Client: My target is a DUF5348 domain-containing protein from Bacteroidota, possibly just one domain of it.

Target sequence: MDYNELISNGKPKIKSRIDGDFEGFDDEILFPLYNGQFWIQKNYKYWYHYSYMANVTIYEYRNSYFLTVDGQKQFVEVELIDDVIKATIVNDFNGWSGDTIFELDNGQIWKQSEYDYDYNYSYRPDAIIYSNGYDYKILVEGNSVGVKRIK

Starting minibinder: NEEEEEEEELLLRLNRKRLWRAKREAARRIRKSGAKGKSPEEKEKLRKKAEAEVEAKLQKLLKELKFPEYKKELIELASMFKDMIDQALNQ

What is the site like?

Consultant: It is mostly loops, rich in acidic and aromatic residues, facing the binder's first and third helices. All structures and outcomes here are computed predictions, untested by experiment.

Client: The first trial mutates the binder with R31E. What happens?

Consultant: R31, on the first helix, forms a salt bridge with target E23, hydrogen-bonds to Y48 and packs against Y50. The mutation is predicted to weaken binding greatly. No reliable pose emerges, probably because glutamate repels E23.

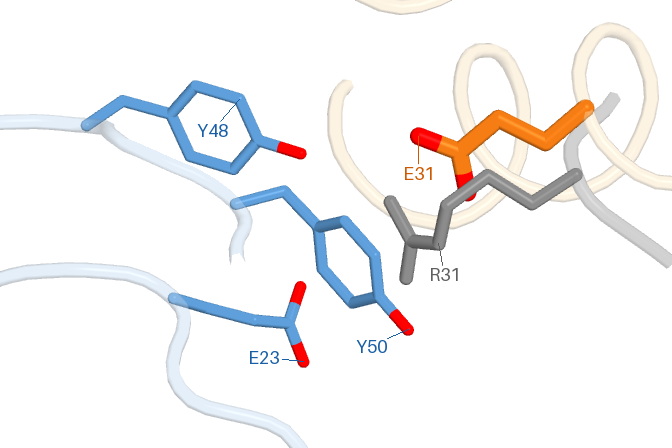
R31E near target E23, Y48 and Y50, with the old side chain gray, the new one orange and target residues blue. These views use one predicted model apiece and draw its polar contacts as dashes; the text counts only contacts that most of the models share.

Client: And R24K?

Consultant: R24 lies against target E23 and pairs with D26. Predicted binding is improved. Lysine keeps both contacts and adds Y48, while binder W20 settles against target D26, W47 and Y48, perhaps given room by the smaller neighbor. This becomes the parent, the design that further mutations build on.

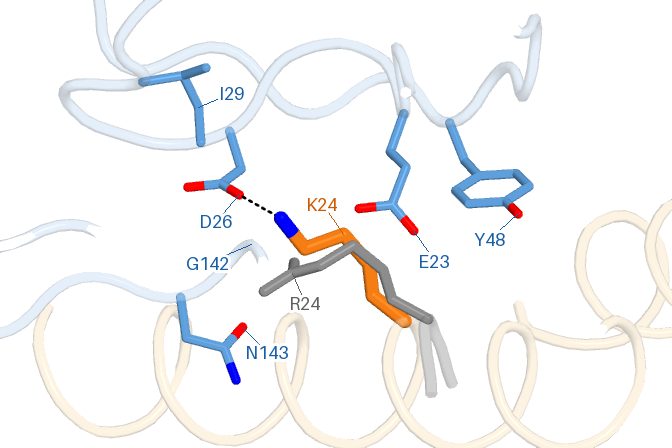
R24K with target E23, D26 and Y48.

Client: What about R16K?

Consultant: R16 rests on target Y44 and Y46. The mutation is computed to be strongly favorable and is carried forward. Lysine keeps only Y46, but binder R13 gains a salt bridge to target E28, and binder K57 a hydrogen bond to Y117. The benefit may be indirect.

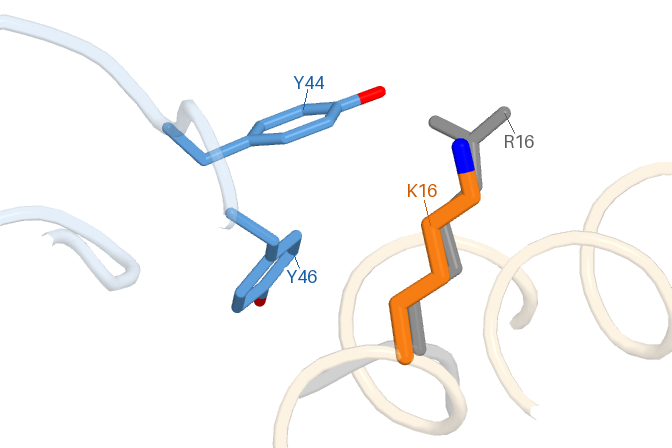
R16K beside target Y44 and Y46.

Client: How do R13F, L14V, W20Y and R31H fare together?

Consultant: In the parent, R13 pairs with target D27 and E28, L14 grazes E114 and Y115, W20 lies against D26, Y46, W47 and Y48, and R31 holds E23, Y48 and Y50. Predicted binding is reduced. The pose shifts: V14 packs along target Y115 to Y117, but F13 loses steady contact, Y20 keeps only Y46, and H31 only Y50. Lost salt bridges and aromatic packing could both matter.

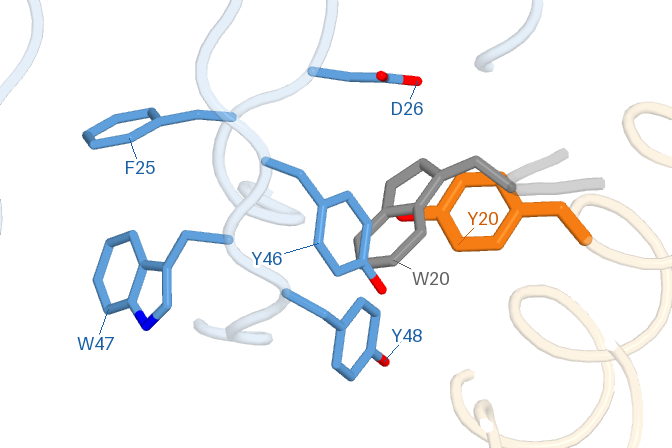
W20Y with target D26, Y46, W47 and Y48.

Client: Take K17L, R21K, K24R and K57M.

Consultant: K17, R21 and K24 pair with target E114, D116 and D26, respectively, and K57, on the second helix, hydrogen-bonds to Y117. This set is computed to be highly unfavorable. It yields no dependable pose. Removing the charge at 17 and undoing R24K are plausible causes, though neither is isolated here.

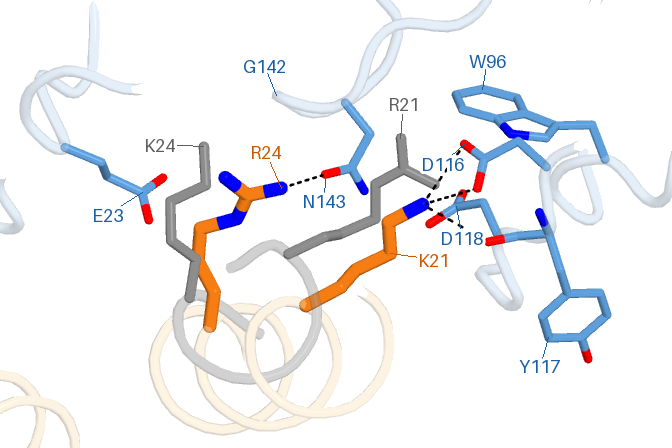
R21K and K24R near target E23, D116 and N143.

Client: What of R13L, K16L, A27L and R31Q?

Consultant: R13 pairs with target D27 and E28, K16 rests on Y46, A27 skims Y48, and R31 bridges to E23. Predicted binding is sharply reduced. The binder's placement becomes uncertain, possibly because so much positive charge is removed opposite an acidic surface.

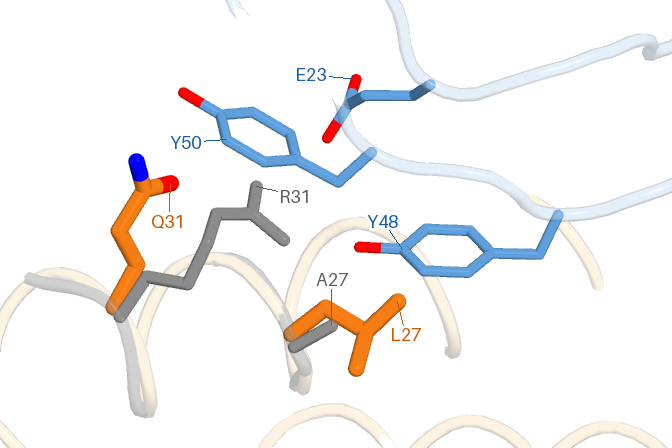
R31Q and A27L, laid onto the parent's pose, near target E23, Y48 and Y50.

Client: And E9K, L14R, K17R and K38Y?

Consultant: E9 and the loop residue K38 have no lasting target contact, and L14 brushes E114 and Y115. K17 pairs with target E114 and makes a backbone hydrogen bond with Y46, but sits near the like-charged K137. The combination is predicted to strengthen binding and becomes the parent. R17 keeps E114 and Y46 and adds a salt bridge to D27, while R14 only grazes Y115, and K9 and Y38 make no steady contact. The added bridge or the greater positive charge may help, but no single mutation can be credited.

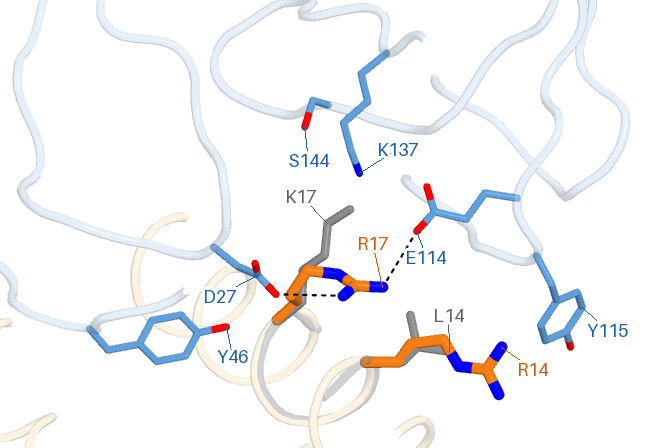
K17R and L14R with target D27, Y46, E114 and Y115.

Client: How about R18K, E25R, R28F and R31N?

Consultant: R18 pairs with target D116, E25 hydrogen-bonds to N143, and R28 and R31 both bridge to E23, with R28 also bonding to G142 and N143. Together they are computed to be very unfavorable. No convincing pose remains, perhaps because neither phenylalanine nor asparagine can balance the charge of E23.

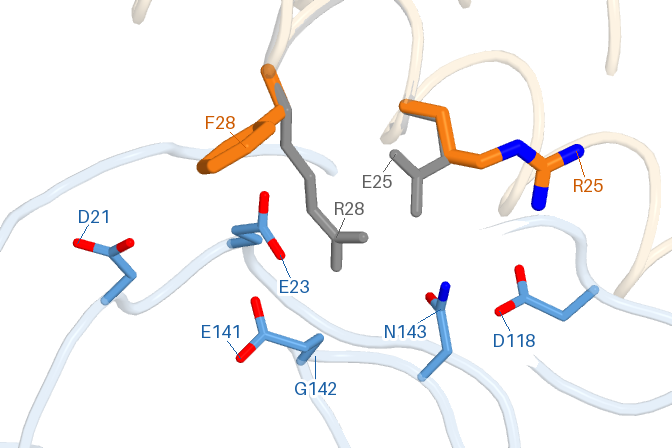
R28F and E25R, laid onto the parent's pose, near target E23, D118 and N143.

Client: What does R21N do alone?

Consultant: R21 pairs with target D116, hydrogen-bonds to the Y117 backbone and lies against N143. The mutation is predicted to weaken binding. Asparagine only brushes N143, and seems to lack the reach and charge for the rest.

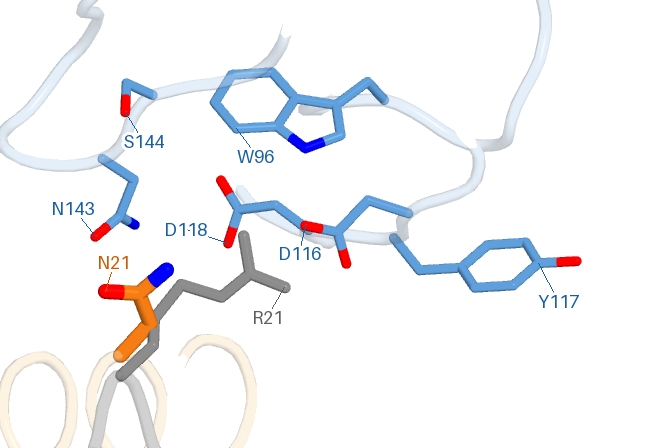
R21N with target D116, Y117 and N143.

Client: And E25K?

Consultant: E25 hydrogen-bonds to target N143 but sits close to D118, another acid. Predicted binding is essentially unchanged. Lysine pairs with D118 and bonds to the Y119 backbone, while binder R21 abandons target D116, Y117 and N143 for D26. Gains and losses may cancel, and the parent stays.

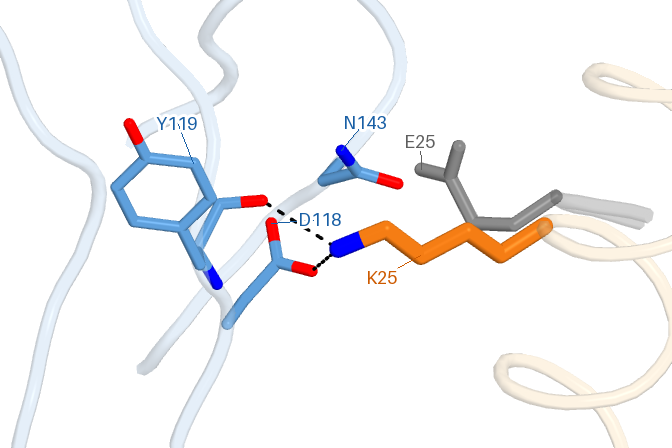
E25K with target D118, Y119 and N143.

Client: Consider R13N, K16W, W20V and R28L.

Consultant: R13 engages target D27, E28, N43 and Y44, K16 touches Y46, W20 lies against D26 and Y46 to Y48, and R28 links E23, G142 and N143. Predicted binding is greatly reduced. No trustworthy pose appears, plausibly because salt bridges and a broad aromatic face vanish together.

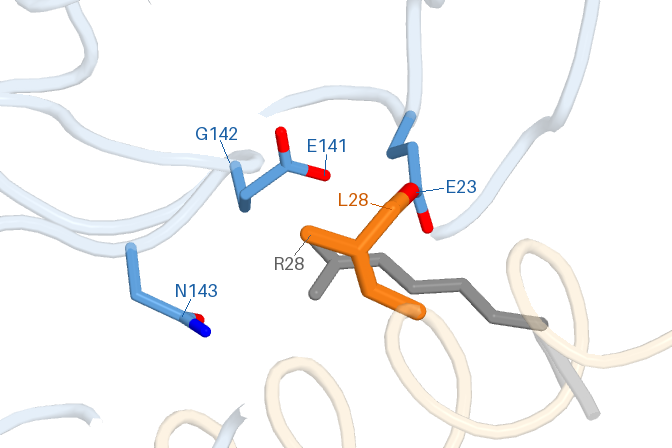
R28L near target E23, G142 and N143.

Client: What about E6K?

Consultant: E6, early in the first helix, has no steady target contact. The mutation is computed to be about neutral, so the parent is kept. Lysine finds no partner either, suggesting that positive charge does little away from the site.

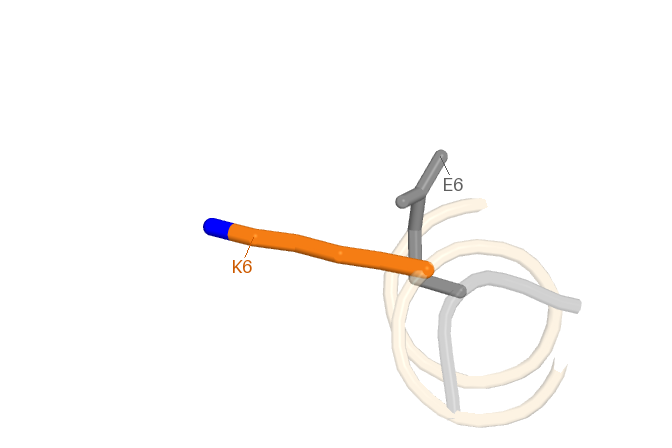
E6K, with no target residue close enough to draw.

Client: And R13K, R18K, E25N and L77Y?

Consultant: R13 pairs with target D27 and E28, R18 holds D116 and the Y115 backbone, E25 bonds to N143, and L77, on the third helix, packs against Y46. The set is predicted to weaken binding substantially. N25 bonds to target D118 and N143, but Y77 hardly reaches Y46 and neither lysine keeps a steady contact. Charge alone may not replace arginine's reach and branched hydrogen-bonding tip.

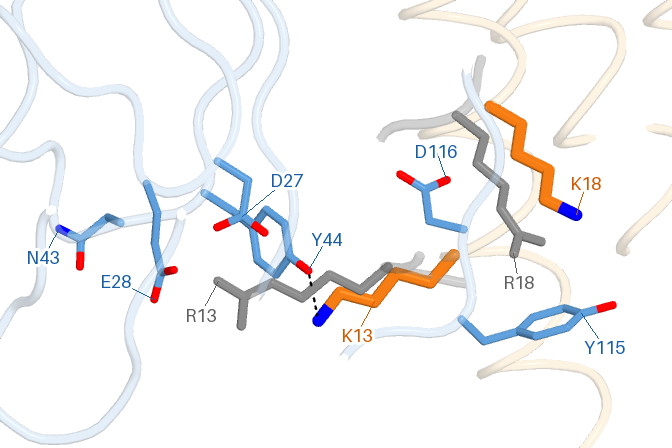
R13K and R18K with target D27, E28, Y115 and D116.

Client: How do R13K, R21E, A27L and Q87K do?

Consultant: R13 pairs with target D27 and E28, and R21 with D116. A27 and the third helix's Q87 rest on Y48, with Q87 also bonding to the Y50 backbone. This combination is computed to be strongly unfavorable. The binder adopts a different pose, where none of the new residues makes steady contact. Repulsion between binder E21 and target D116 may contribute.

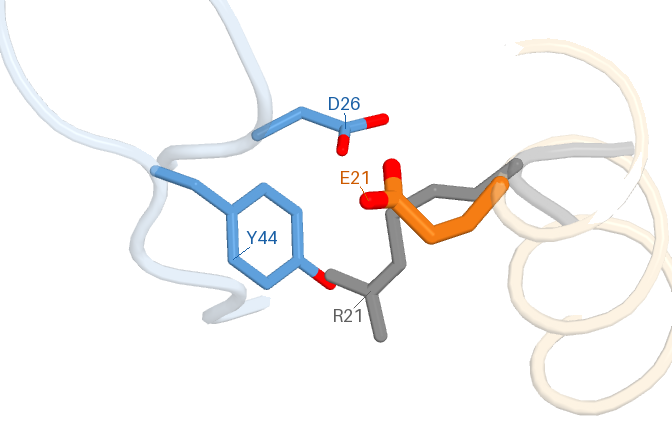
R21E near target D26 and Y44, with the old binder laid onto the new pose.

Client: What about R13L by itself?

Consultant: R13 bridges to target D27 and E28, hydrogen-bonds to N43 and packs against Y44. Predicted binding is much reduced. Leucine retains only Y44, so the polar contacts appear to be what counts.

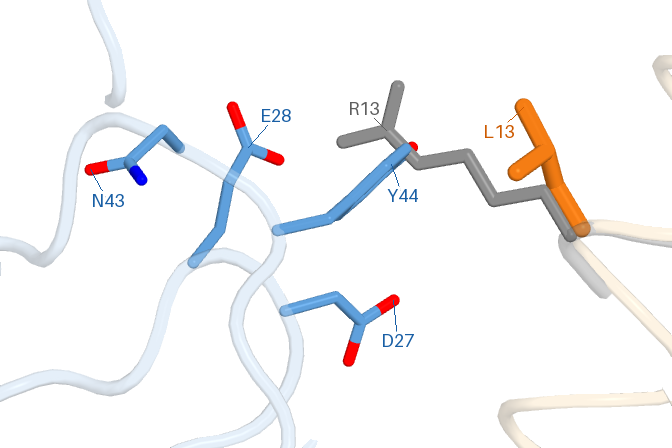
R13L with target D27, E28, N43 and Y44.

Client: And R13Y?

Consultant: Starting from those same R13 contacts, this is predicted to weaken binding severely. Tyrosine also keeps only target Y44, and binder R17 loses its bridge to D27. An aromatic ring seems no substitute for arginine beside these acids.

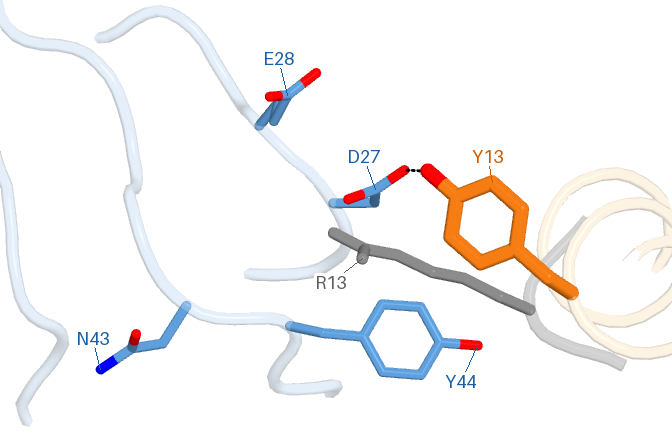
R13Y with target D27, E28, N43 and Y44.

Client: What happens with R21Y, L77F, M84I and Q91M?

Consultant: R21 holds target D116, Y117 and N143, L77 lies on Y46, M84 on Y48, and the terminal Q91 packs against Y50 and bonds to its backbone. The mutations are computed to be highly unfavorable. The packing partners persist and Y21 bonds to target S144, but the D116 bridge and the backbone bonds to Y117 and Y50 disappear. Those polar losses may explain the result.

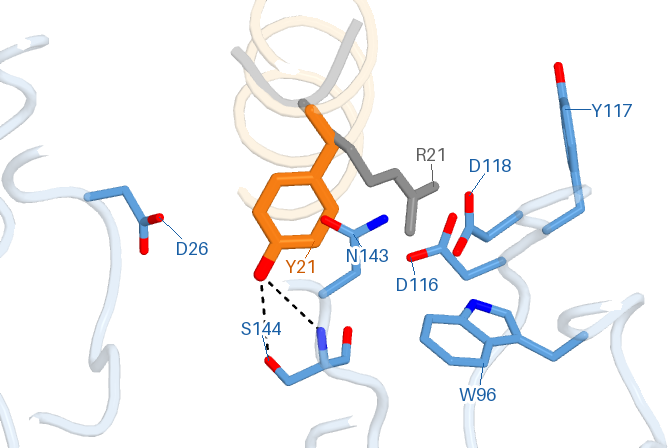
R21Y with target D116, Y117, N143 and S144.

Client: Which design comes out best overall?

Consultant: The one carrying E9K, L14R, R16K, K17R, R24K and K38Y. Its modelled interface is confident, and predicted binding is greatly improved over the start.

Final sequence: NEEEEEEEKLLLRRNKRRLWRAKKEAARRIRKSGAKGYSPEEKEKLRKKAEAEVEAKLQKLLKELKFPEYKKELIELASMFKDMIDQALNQ

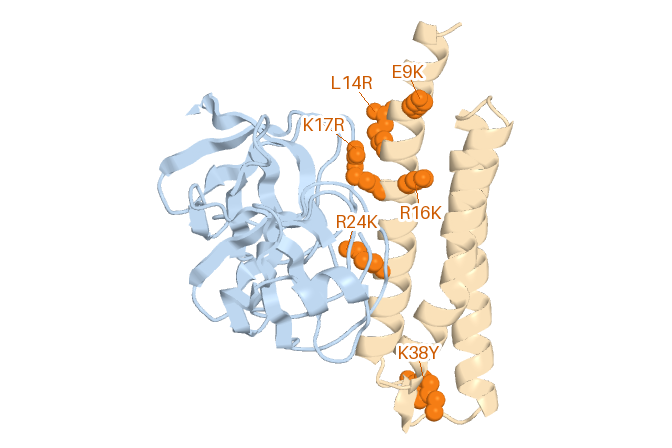
The final complex, with the target pale blue, the binder pale orange and side chains that differ from the start as orange spheres.

Client: So what does this target want from a binder?

Consultant: The predictions favor a helix presenting positive side chains directly to the target's acids. Single mutations support binder R13 facing target D27 and E28, R21 facing D116, and R31 facing E23. Binder R17, R18 and R28 extend that network, though their evidence comes from combinations. At binder positions 16 and 24, lysine is favored over arginine.

The modelled interface also covers the target's aromatic loop, Y46 to Y50, with binder W20, a small A27, and L77, M84, Q87 and Q91. These too are changed only in combinations, so their individual importance is less certain.

The predictions argue against replacing the bridging arginines with acidic, neutral or greasy residues, and against assuming lysine can stand in for them. Adding positive charge at binder position 6 or 25 brings no predicted gain, so placement appears to matter more than total charge.